Client: The target is the bacterial mRNA interferase RelE/StbE.

Target sequence: MSSYTIVLAFKAQKQLDKFSDHIATPILEAIANLAEDPRPSGCKKLKGRDGYRIRTGNYRIIYEIFDTDLVIDVVAVGHRKDIYE

Starting nanobody, numbered sequentially along the chain: QVQLVETGGGLVQPGGSLRLSCTASGFSFYMPGMNWVRQAPGKGLEWLSGIVAGYGKTYYADSVKGRFTISRDNAKNTLYLQMNSLQPDDTAVYFCAKFEVFYSPNIGNLDLFDYWGQGTQVTVSS

The predicted pose of the binder on its target:
């Protein structure tokens, strides 16, 4: 099983900075787990754009998978009401 | 810009304890994986411990497992190393260091650390 390097895009970093620690912690855990399982149970391939979405509570994490390079790029993080998808 | 500053070093007797601090600035509130590394006199760098941001999974080199504890306080942007049962061969300059990326599977790979503090001296002597 390959492990992936995870990069946070600038937008995702800014979004995470707005959350309190108790909100951000499960989101960061879900992101870190993608390194070992980039397509976990419940992930969804996005329609009309590149990438995938996972959920943690009312929050959504949008990310892209680059299997050749073993890289995951986390593009956006937000409350479901603020994320189109 | 990223800045890492270590404090808390000093002189301690064998069997003693110290707690090192690394205060971080210049990057996002969440602190990506943070690490402790040391360099004993006349020797190369040795990775000691790392902690993954957010949920606190920790990793230790065998040489310090059970004696050292890594922790962090996100509210203070501060990384800690609690060092117990110190012995003379723990004498070294201690650095905190981090990757540029959020997570790398190459835990403890010194070549991948992009940012380093200036270090704090720990001396264990009678």
């Amino acid at each position: 099983m390959s492990s992936y390097t995870i990069v946070l895009a600038f937008k995702a970093q800014k979004q995470l900075d707005k959350f309190s620690d108790h909100i951000a912690t499960p989101i960061l855990e879900a992101i870190a787990n993608l390194a070992e399982d980039p397509r976990p149970s419940g992930c969804k391939k996005l329609k009309g754009r590149d990438g995938y979405r996972i959920r943690t509570g009312n929050y959504r994490i949008i990310y892209e998978i680059f299997d050749t390079d073993l890289v995951i790029d986390v593009v956006a993080v937000g409350h479901r009401k603020d994320i189109y998808e | 810009q990223v800045q890492l500053v270590e404090t808390g070093g000093g002189l301690v007797q064998p069997g003693g304890s110290l707690r090192l601090s690394c205060t971080a600035s210049g990057f996002s509130f969440y602190m990506p994986g943070m690490n402790w590394v040391r360099q004993a006199p006349g020797k190369g760098l040795e990775w000691l411990s790392g902690i993954v941001a957010g949920y606190g999974k920790t990793y230790y080199a065998d040489s310090v497992k059970g004696r050292f504890t890594i922790s962090r306080d996100n509210a203070k942007n501060t990384l800690y190393l609690q060092m117990n049962s110190l012995q003379p061969d723990d004498t070294a300059v201690y650095f905190c260091a981090k990757f540029e990326v959020f997570y790398s599977p190459n835990i403890g790979n010194l070549d991948l650390f992009d940012y380093w503090g200036q270090g704090t001296q720990v001396t264990v002597s009678s």

All structures and binding outcomes here are computed, with no experiments behind them.

In the first trial, does the binder attach better after Y30->N and P105->Y?

Consultant: No, it is predicted to attach less well. Binder Y30 rests against target L16 and L28, and binder P105 against target S3 and Y4. The variant has no reliable placement, so its contacts cannot show which substitution is responsible. The starting sequence remains the working design.

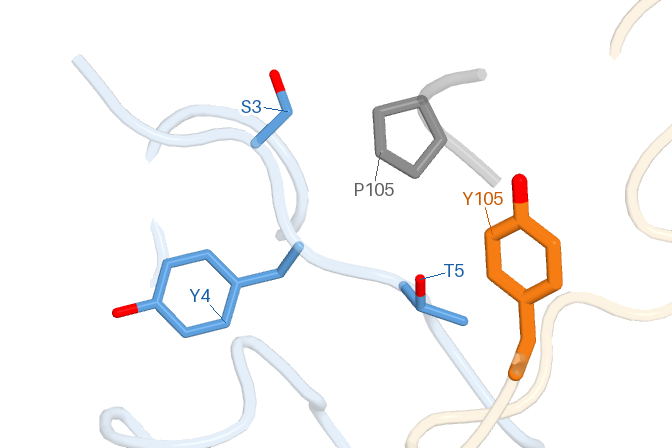
P105->Y, overlaid on the earlier pose near target S3, Y4 and T5, with the old side chain gray, the new one orange and target residues blue. Only one of the repeated predictions is pictured each time, with dashes for its possible hydrogen bonds; the text goes by what most predictions agree on, which may be fewer bonds.

Client: In which direction does Y30->R push binding?

Consultant: Upward, in the prediction. Where tyrosine leans on target L16 and L28, arginine hydrogen-bonds to the backbone of target L16 and F19 and forms a salt bridge with D21. Its long, positive side chain seems to suit this cluster of oxygen atoms. R30 enters the working design.

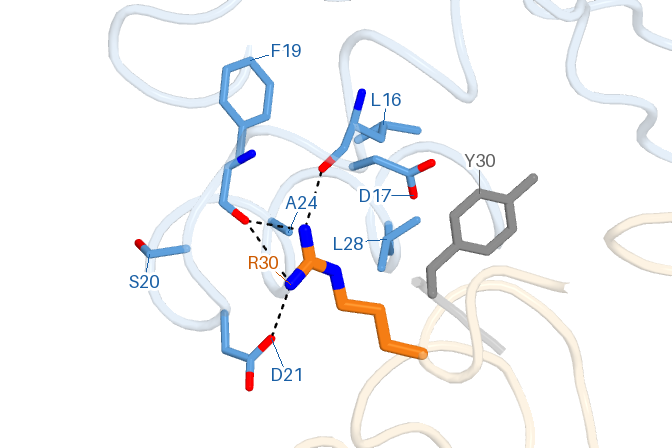
Y30->R beside target L16, F19, D21 and L28.

Client: True or false: V101->M with Y103->N would favor binding.

Consultant: False; predicted binding falls sharply. Binder V101 lies against target T5 and V7, while binder Y103 pairs its backbone with target I6 and contacts I6 and A35. The variant cannot be placed with confidence. Losing the aromatic ring may matter, but so may the longer methionine.

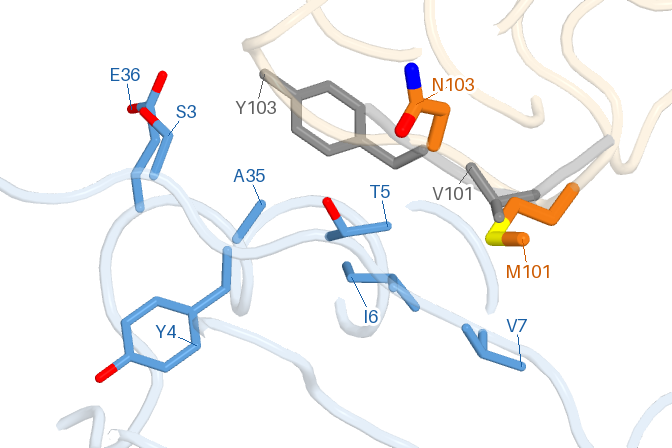
V101->M and Y103->N near target T5, I6, V7 and A35.

Client: Could R30->L cost the binder some of its grip?

Consultant: Yes, the modelled grip loosens. Leucine touches target L28 but cannot reproduce arginine's backbone hydrogen bonds or its salt bridge to target D21. Hydrophobic contact alone appears to be a poor replacement.

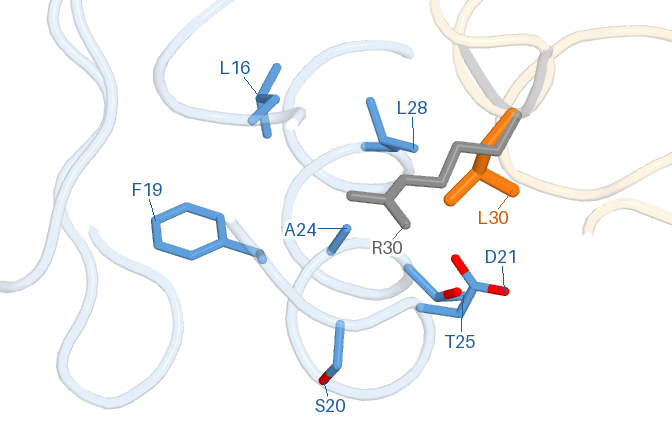
R30->L beside target L16, F19, D21 and L28.

Client: True or false: R30->V with Y103->K makes a weaker binder.

Consultant: True, it is predicted to be weaker. Binder V30 makes no lasting contact, and binder K103 meets target A32 instead of I6 and A35, losing the backbone pairing. The whole binder sits differently, so these losses may not be purely local effects.

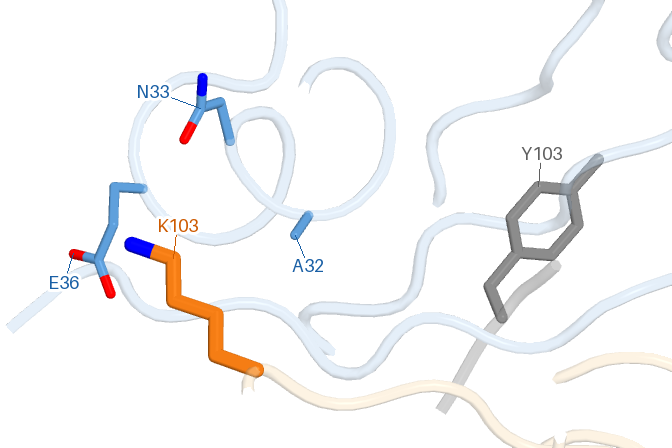
Y103->K near target A32, N33 and E36, with the old binder overlaid on the new pose.

Client: Does the binder attach better after Y55->T and F99->D?

Consultant: Yes, it is predicted to attach far better. In the working design, binder Y55 contacts target T25, whereas threonine only grazes target E29, A32 and N33. Binder position 99 has no stable target contact before or after, and binder V101 loses target T5. These contacts do not explain the gain, and neither substitution can be credited alone. Both are carried forward.

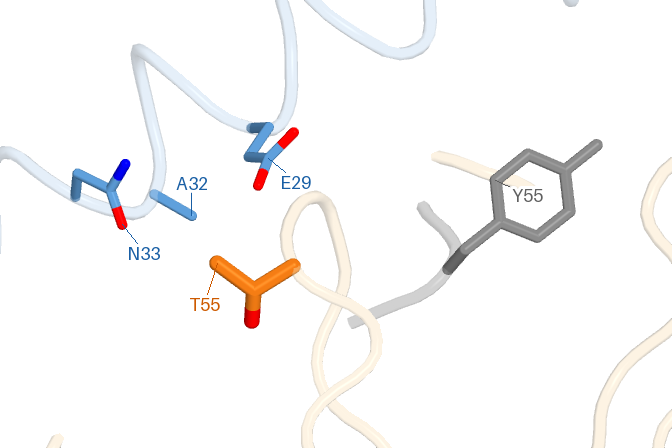
Y55->T near target E29, A32 and N33, with the old binder overlaid on the new pose.

Client: In which direction do R30->A and P105->K push binding?

Consultant: Steeply downward, by prediction. Alanine cannot supply the polar bonds of binder R30, and lysine replaces a rigid proline lying along target S3, Y4 and T5. Two separate footholds may suffer, though no dependable pose is available to show it.

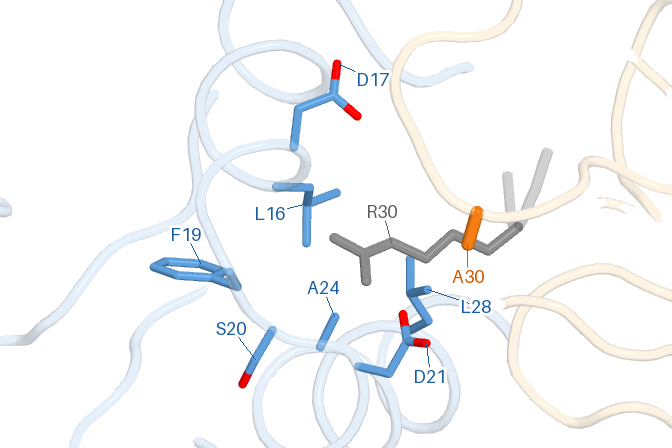
R30->A, overlaid on the earlier pose near target L16, F19 and D21.

Client: True or false: R30->Y would favor binding over the working design.

Consultant: False; it is expected to disfavor binding. Tyrosine keeps the contact with target L28 and hydrogen-bonds to target D17 and the backbone of L16 and D17. It gives up target F19 and the D21 salt bridge, suggesting that charge or reach matters beyond simply making hydrogen bonds.

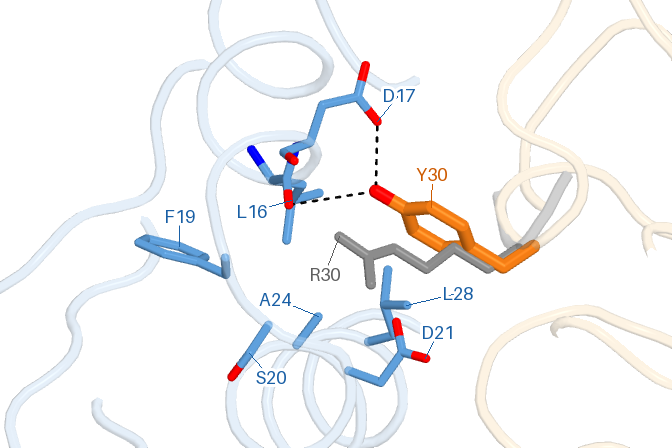
R30->Y beside target L16, D17, D21 and L28.

Client: Could R30->K with F102->V cost some grip?

Consultant: Yes, the predicted grip loosens greatly. Lysine retains the bonds to target D21 and F19 but loses the one to L16. Valine keeps its backbone pairing and contacts with target I6 and L8, yet no longer reaches L28, I31 or A32. Binder P105 also loses target Y4. Removing the large ring is a plausible cause, though this trial does not isolate it.

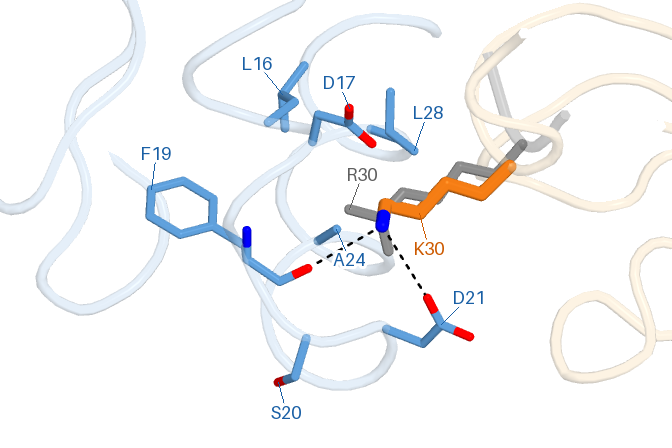
R30->K beside target F19, D21, A24 and L28.

Client: True or false: T55->Y with Y103->T weakens the binder.

Consultant: True, it is computed to be much weaker. Binder position 55 regains its starting bulk, while position 103 loses the tyrosine that lies against target I6 and A35. Either could hurt, and the variant's placement is too uncertain to reveal new contacts.

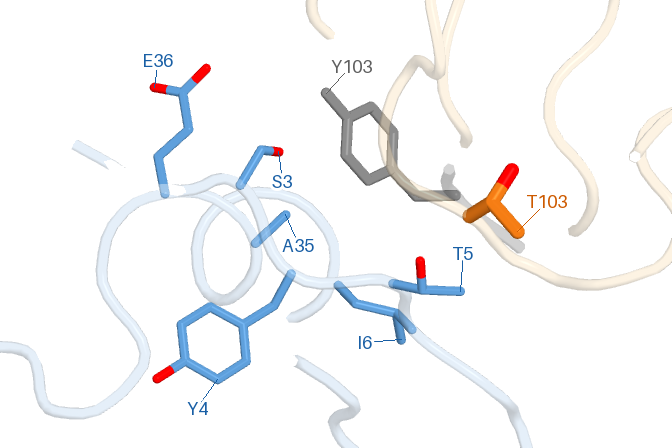
Y103->T near target I6, A35 and E36.

Client: Does the binder attach better after R30->Q?

Consultant: No, it attaches less well in the model. Glutamine keeps only the contact with target L28. Although polar, it is shorter than arginine and uncharged, which probably explains why the bonds to target L16, F19 and D21 disappear.

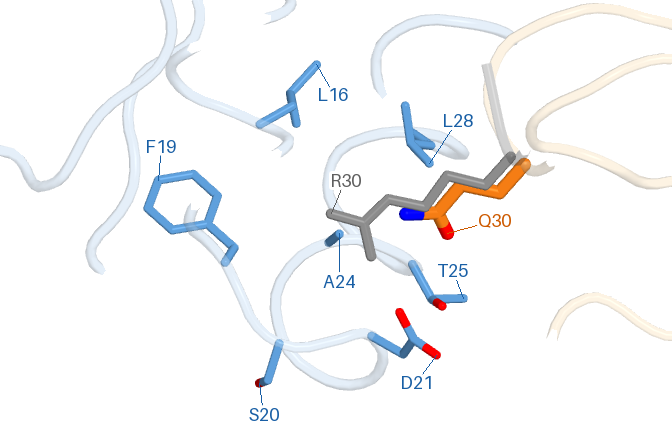
R30->Q beside target L16, F19, D21 and L28.

Client: Which way do S28->G and F102->Y push binding?

Consultant: Downward, according to the prediction. Glycine loses the hydrogen bond from binder S28 to target D17. Tyrosine preserves phenylalanine's contacts and adds a hydrogen bond to the backbone of target L28. The cost could come from losing serine or from putting a hydroxyl in hydrophobic surroundings.

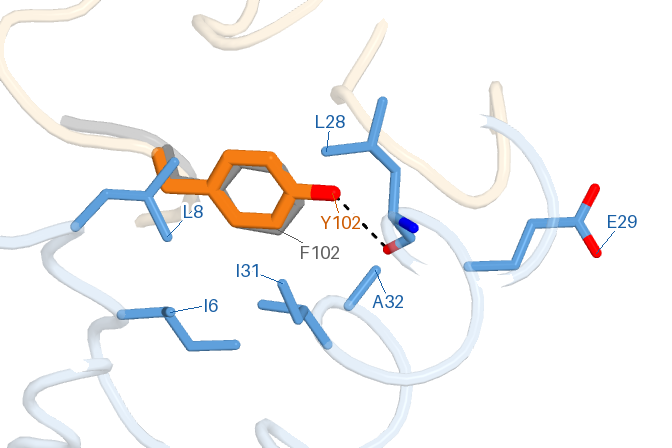
F102->Y among target I6, L8, L28, I31 and A32.

Client: True or false: D99->P with F102->P would favor binding.

Consultant: False; the pair is predicted to disfavor it strongly. Binder F102 pairs with the backbone of target I6 and spans a hydrophobic patch. Proline has neither an amide hydrogen nor an aromatic ring, and two new prolines could distort CDR3. Without a trustworthy pose, that remains an inference.

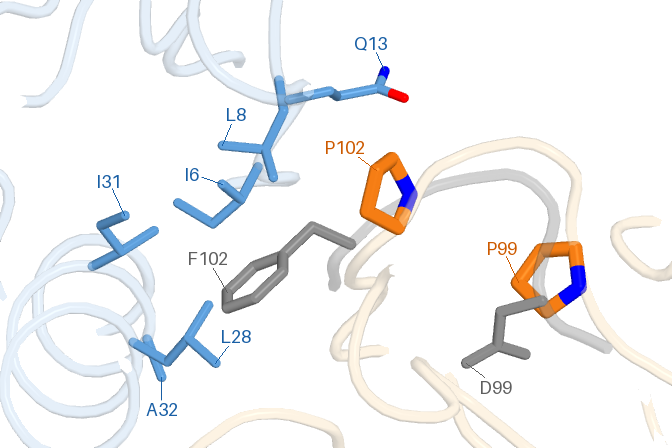
F102->P and D99->P, with target I6, L8, Q13 and L28.

Client: Could D99->P with N109->D cost some grip?

Consultant: Yes, a great deal of the predicted grip. Neither binder position holds a lasting target contact before or after, and binder V101 even regains target T5. The contacts leave the loss unexplained, although an effect on the shape of CDR3 is possible.

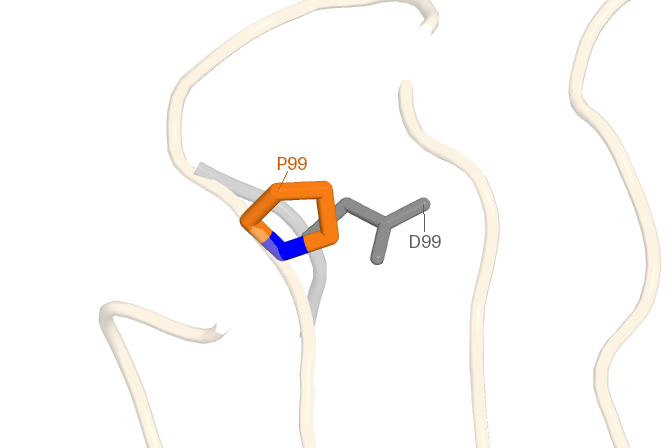
D99->P, with no target residue near enough to be drawn.

Client: True or false: M31->N makes a weaker binder.

Consultant: True, modelled binding weakens. Binder M31, in CDR1, nestles against target L8, Q13, L16 and D17, while asparagine reaches only L8. A shorter, polar side chain apparently fills this space less well.

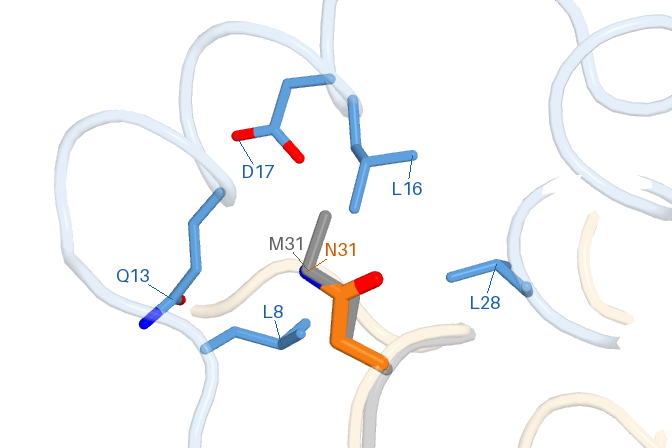
M31->N beside target L8, Q13, L16 and D17.

Client: Does the binder attach better after M31->G?

Consultant: No, it is expected to attach less well. With no side chain, glycine merely brushes target L8 and loses methionine's other contacts. This again suggests that the site needs filling.

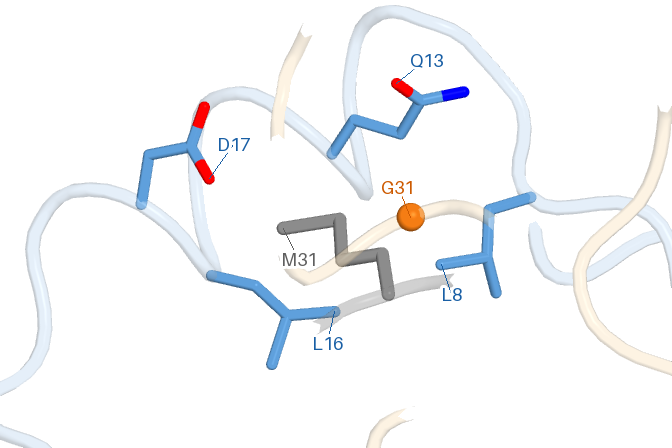
M31->G beside target L8, Q13, L16 and D17.

Client: In which direction do R30->Y and M31->Y push binding?

Consultant: Far downward, as modelled. Binder Y31 keeps methionine's partners, adds target L28 and hydrogen-bonds to target Q13 and D17, while binder V101 regains target T5. However, binder Y30 only skims target D21. The additions seem unable to offset losing arginine's bonds, and the adjacent rings may crowd each other.

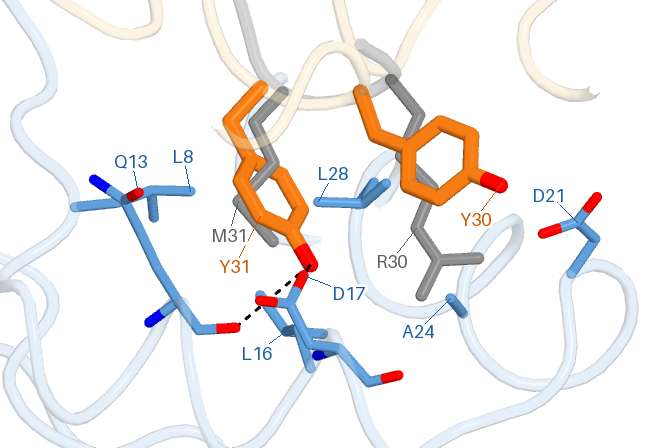
R30->Y and M31->Y near target Q13, D17, D21 and L28.

Client: True or false: F102->V with P105->M would favor binding.

Consultant: False; computed binding drops heavily. Valine is probably too short to span target I6, L8, L28, I31 and A32 as phenylalanine does. Methionine removes proline's rigidity beside target S3, Y4 and T5. No convincing pose emerges, and the two effects cannot be separated.

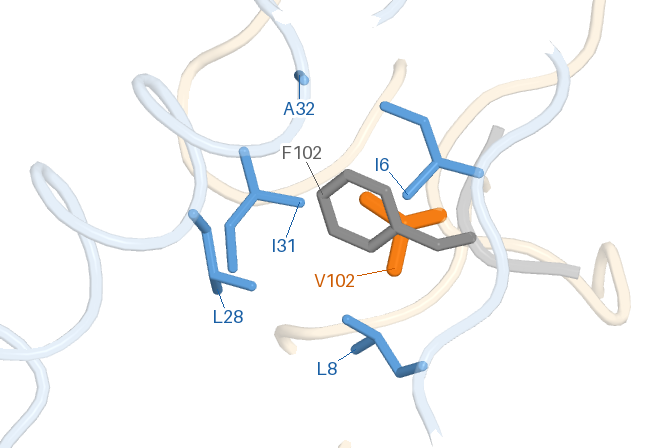
F102->V among target I6, L8, L28, I31 and A32.

Client: Could M31->L with P32->Y cost some grip?

Consultant: No, the predicted grip tightens. Leucine keeps target L8, Q13 and L16 and exchanges D17 for the hydrophobic L28. Binder Y32 hydrogen-bonds to target Q13, where proline had no stable contact. Better hydrophobic fit, the added bond or both may help. Both substitutions join the working design.

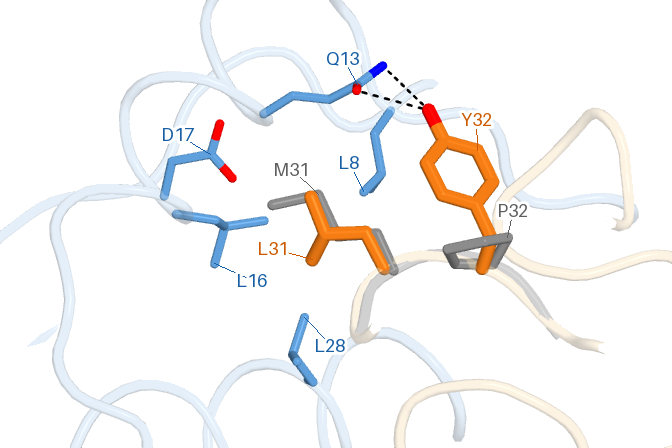
M31->L and P32->Y near target L8, Q13, L16 and L28.

Client: Which design ranks best overall?

Consultant: The one carrying Y30->R, M31->L, P32->Y, Y55->T and F99->D. It is predicted to bind far better than the start, and its interface is modelled with confidence.

Its sequence: QVQLVETGGGLVQPGGSLRLSCTASGFSFRLYGMNWVRQAPGKGLEWLSGIVAGTGKTYYADSVKGRFTISRDNAKNTLYLQMNSLQPDDTAVYFCAKDEVFYSPNIGNLDLFDYWGQGTQVTVSS

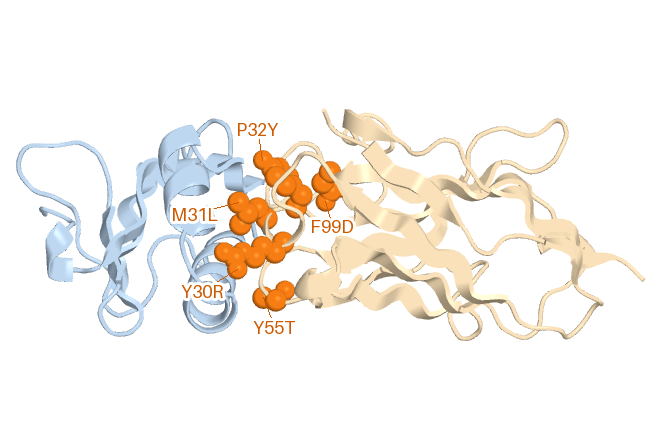
The whole final complex, with the target pale blue, the binder pale orange and side chains that differ from the start as orange spheres.

Client: What does this target want from a binder?

Consultant: The predictions favor two main areas of contact. In CDR1, binder R30 offers a long, positive side chain to target D21 and the nearby backbone, outranking tyrosine, leucine and glutamine in single substitutions. Binder position 31 suits a sizeable hydrophobic residue, either methionine or leucine accompanied by Y32. Binder S28 and Y32 add hydrogen bonds to target D17 and Q13, respectively.

In CDR3, the favored designs pair the backbone of aromatic F102 and Y103 with target I6, with the F102 ring bridging the target's strand and helix. Binder V101 and P105 provide nonpolar contacts on either side. Binder T55 and D99 are favored as a pair, for reasons the contacts do not reveal.

The predictions argue against removing the charge at binder position 30 or shrinking position 31 to asparagine or glycine. They also discourage replacing F102, Y103 or P105, or putting proline at position 99, although that evidence comes only from combined substitutions.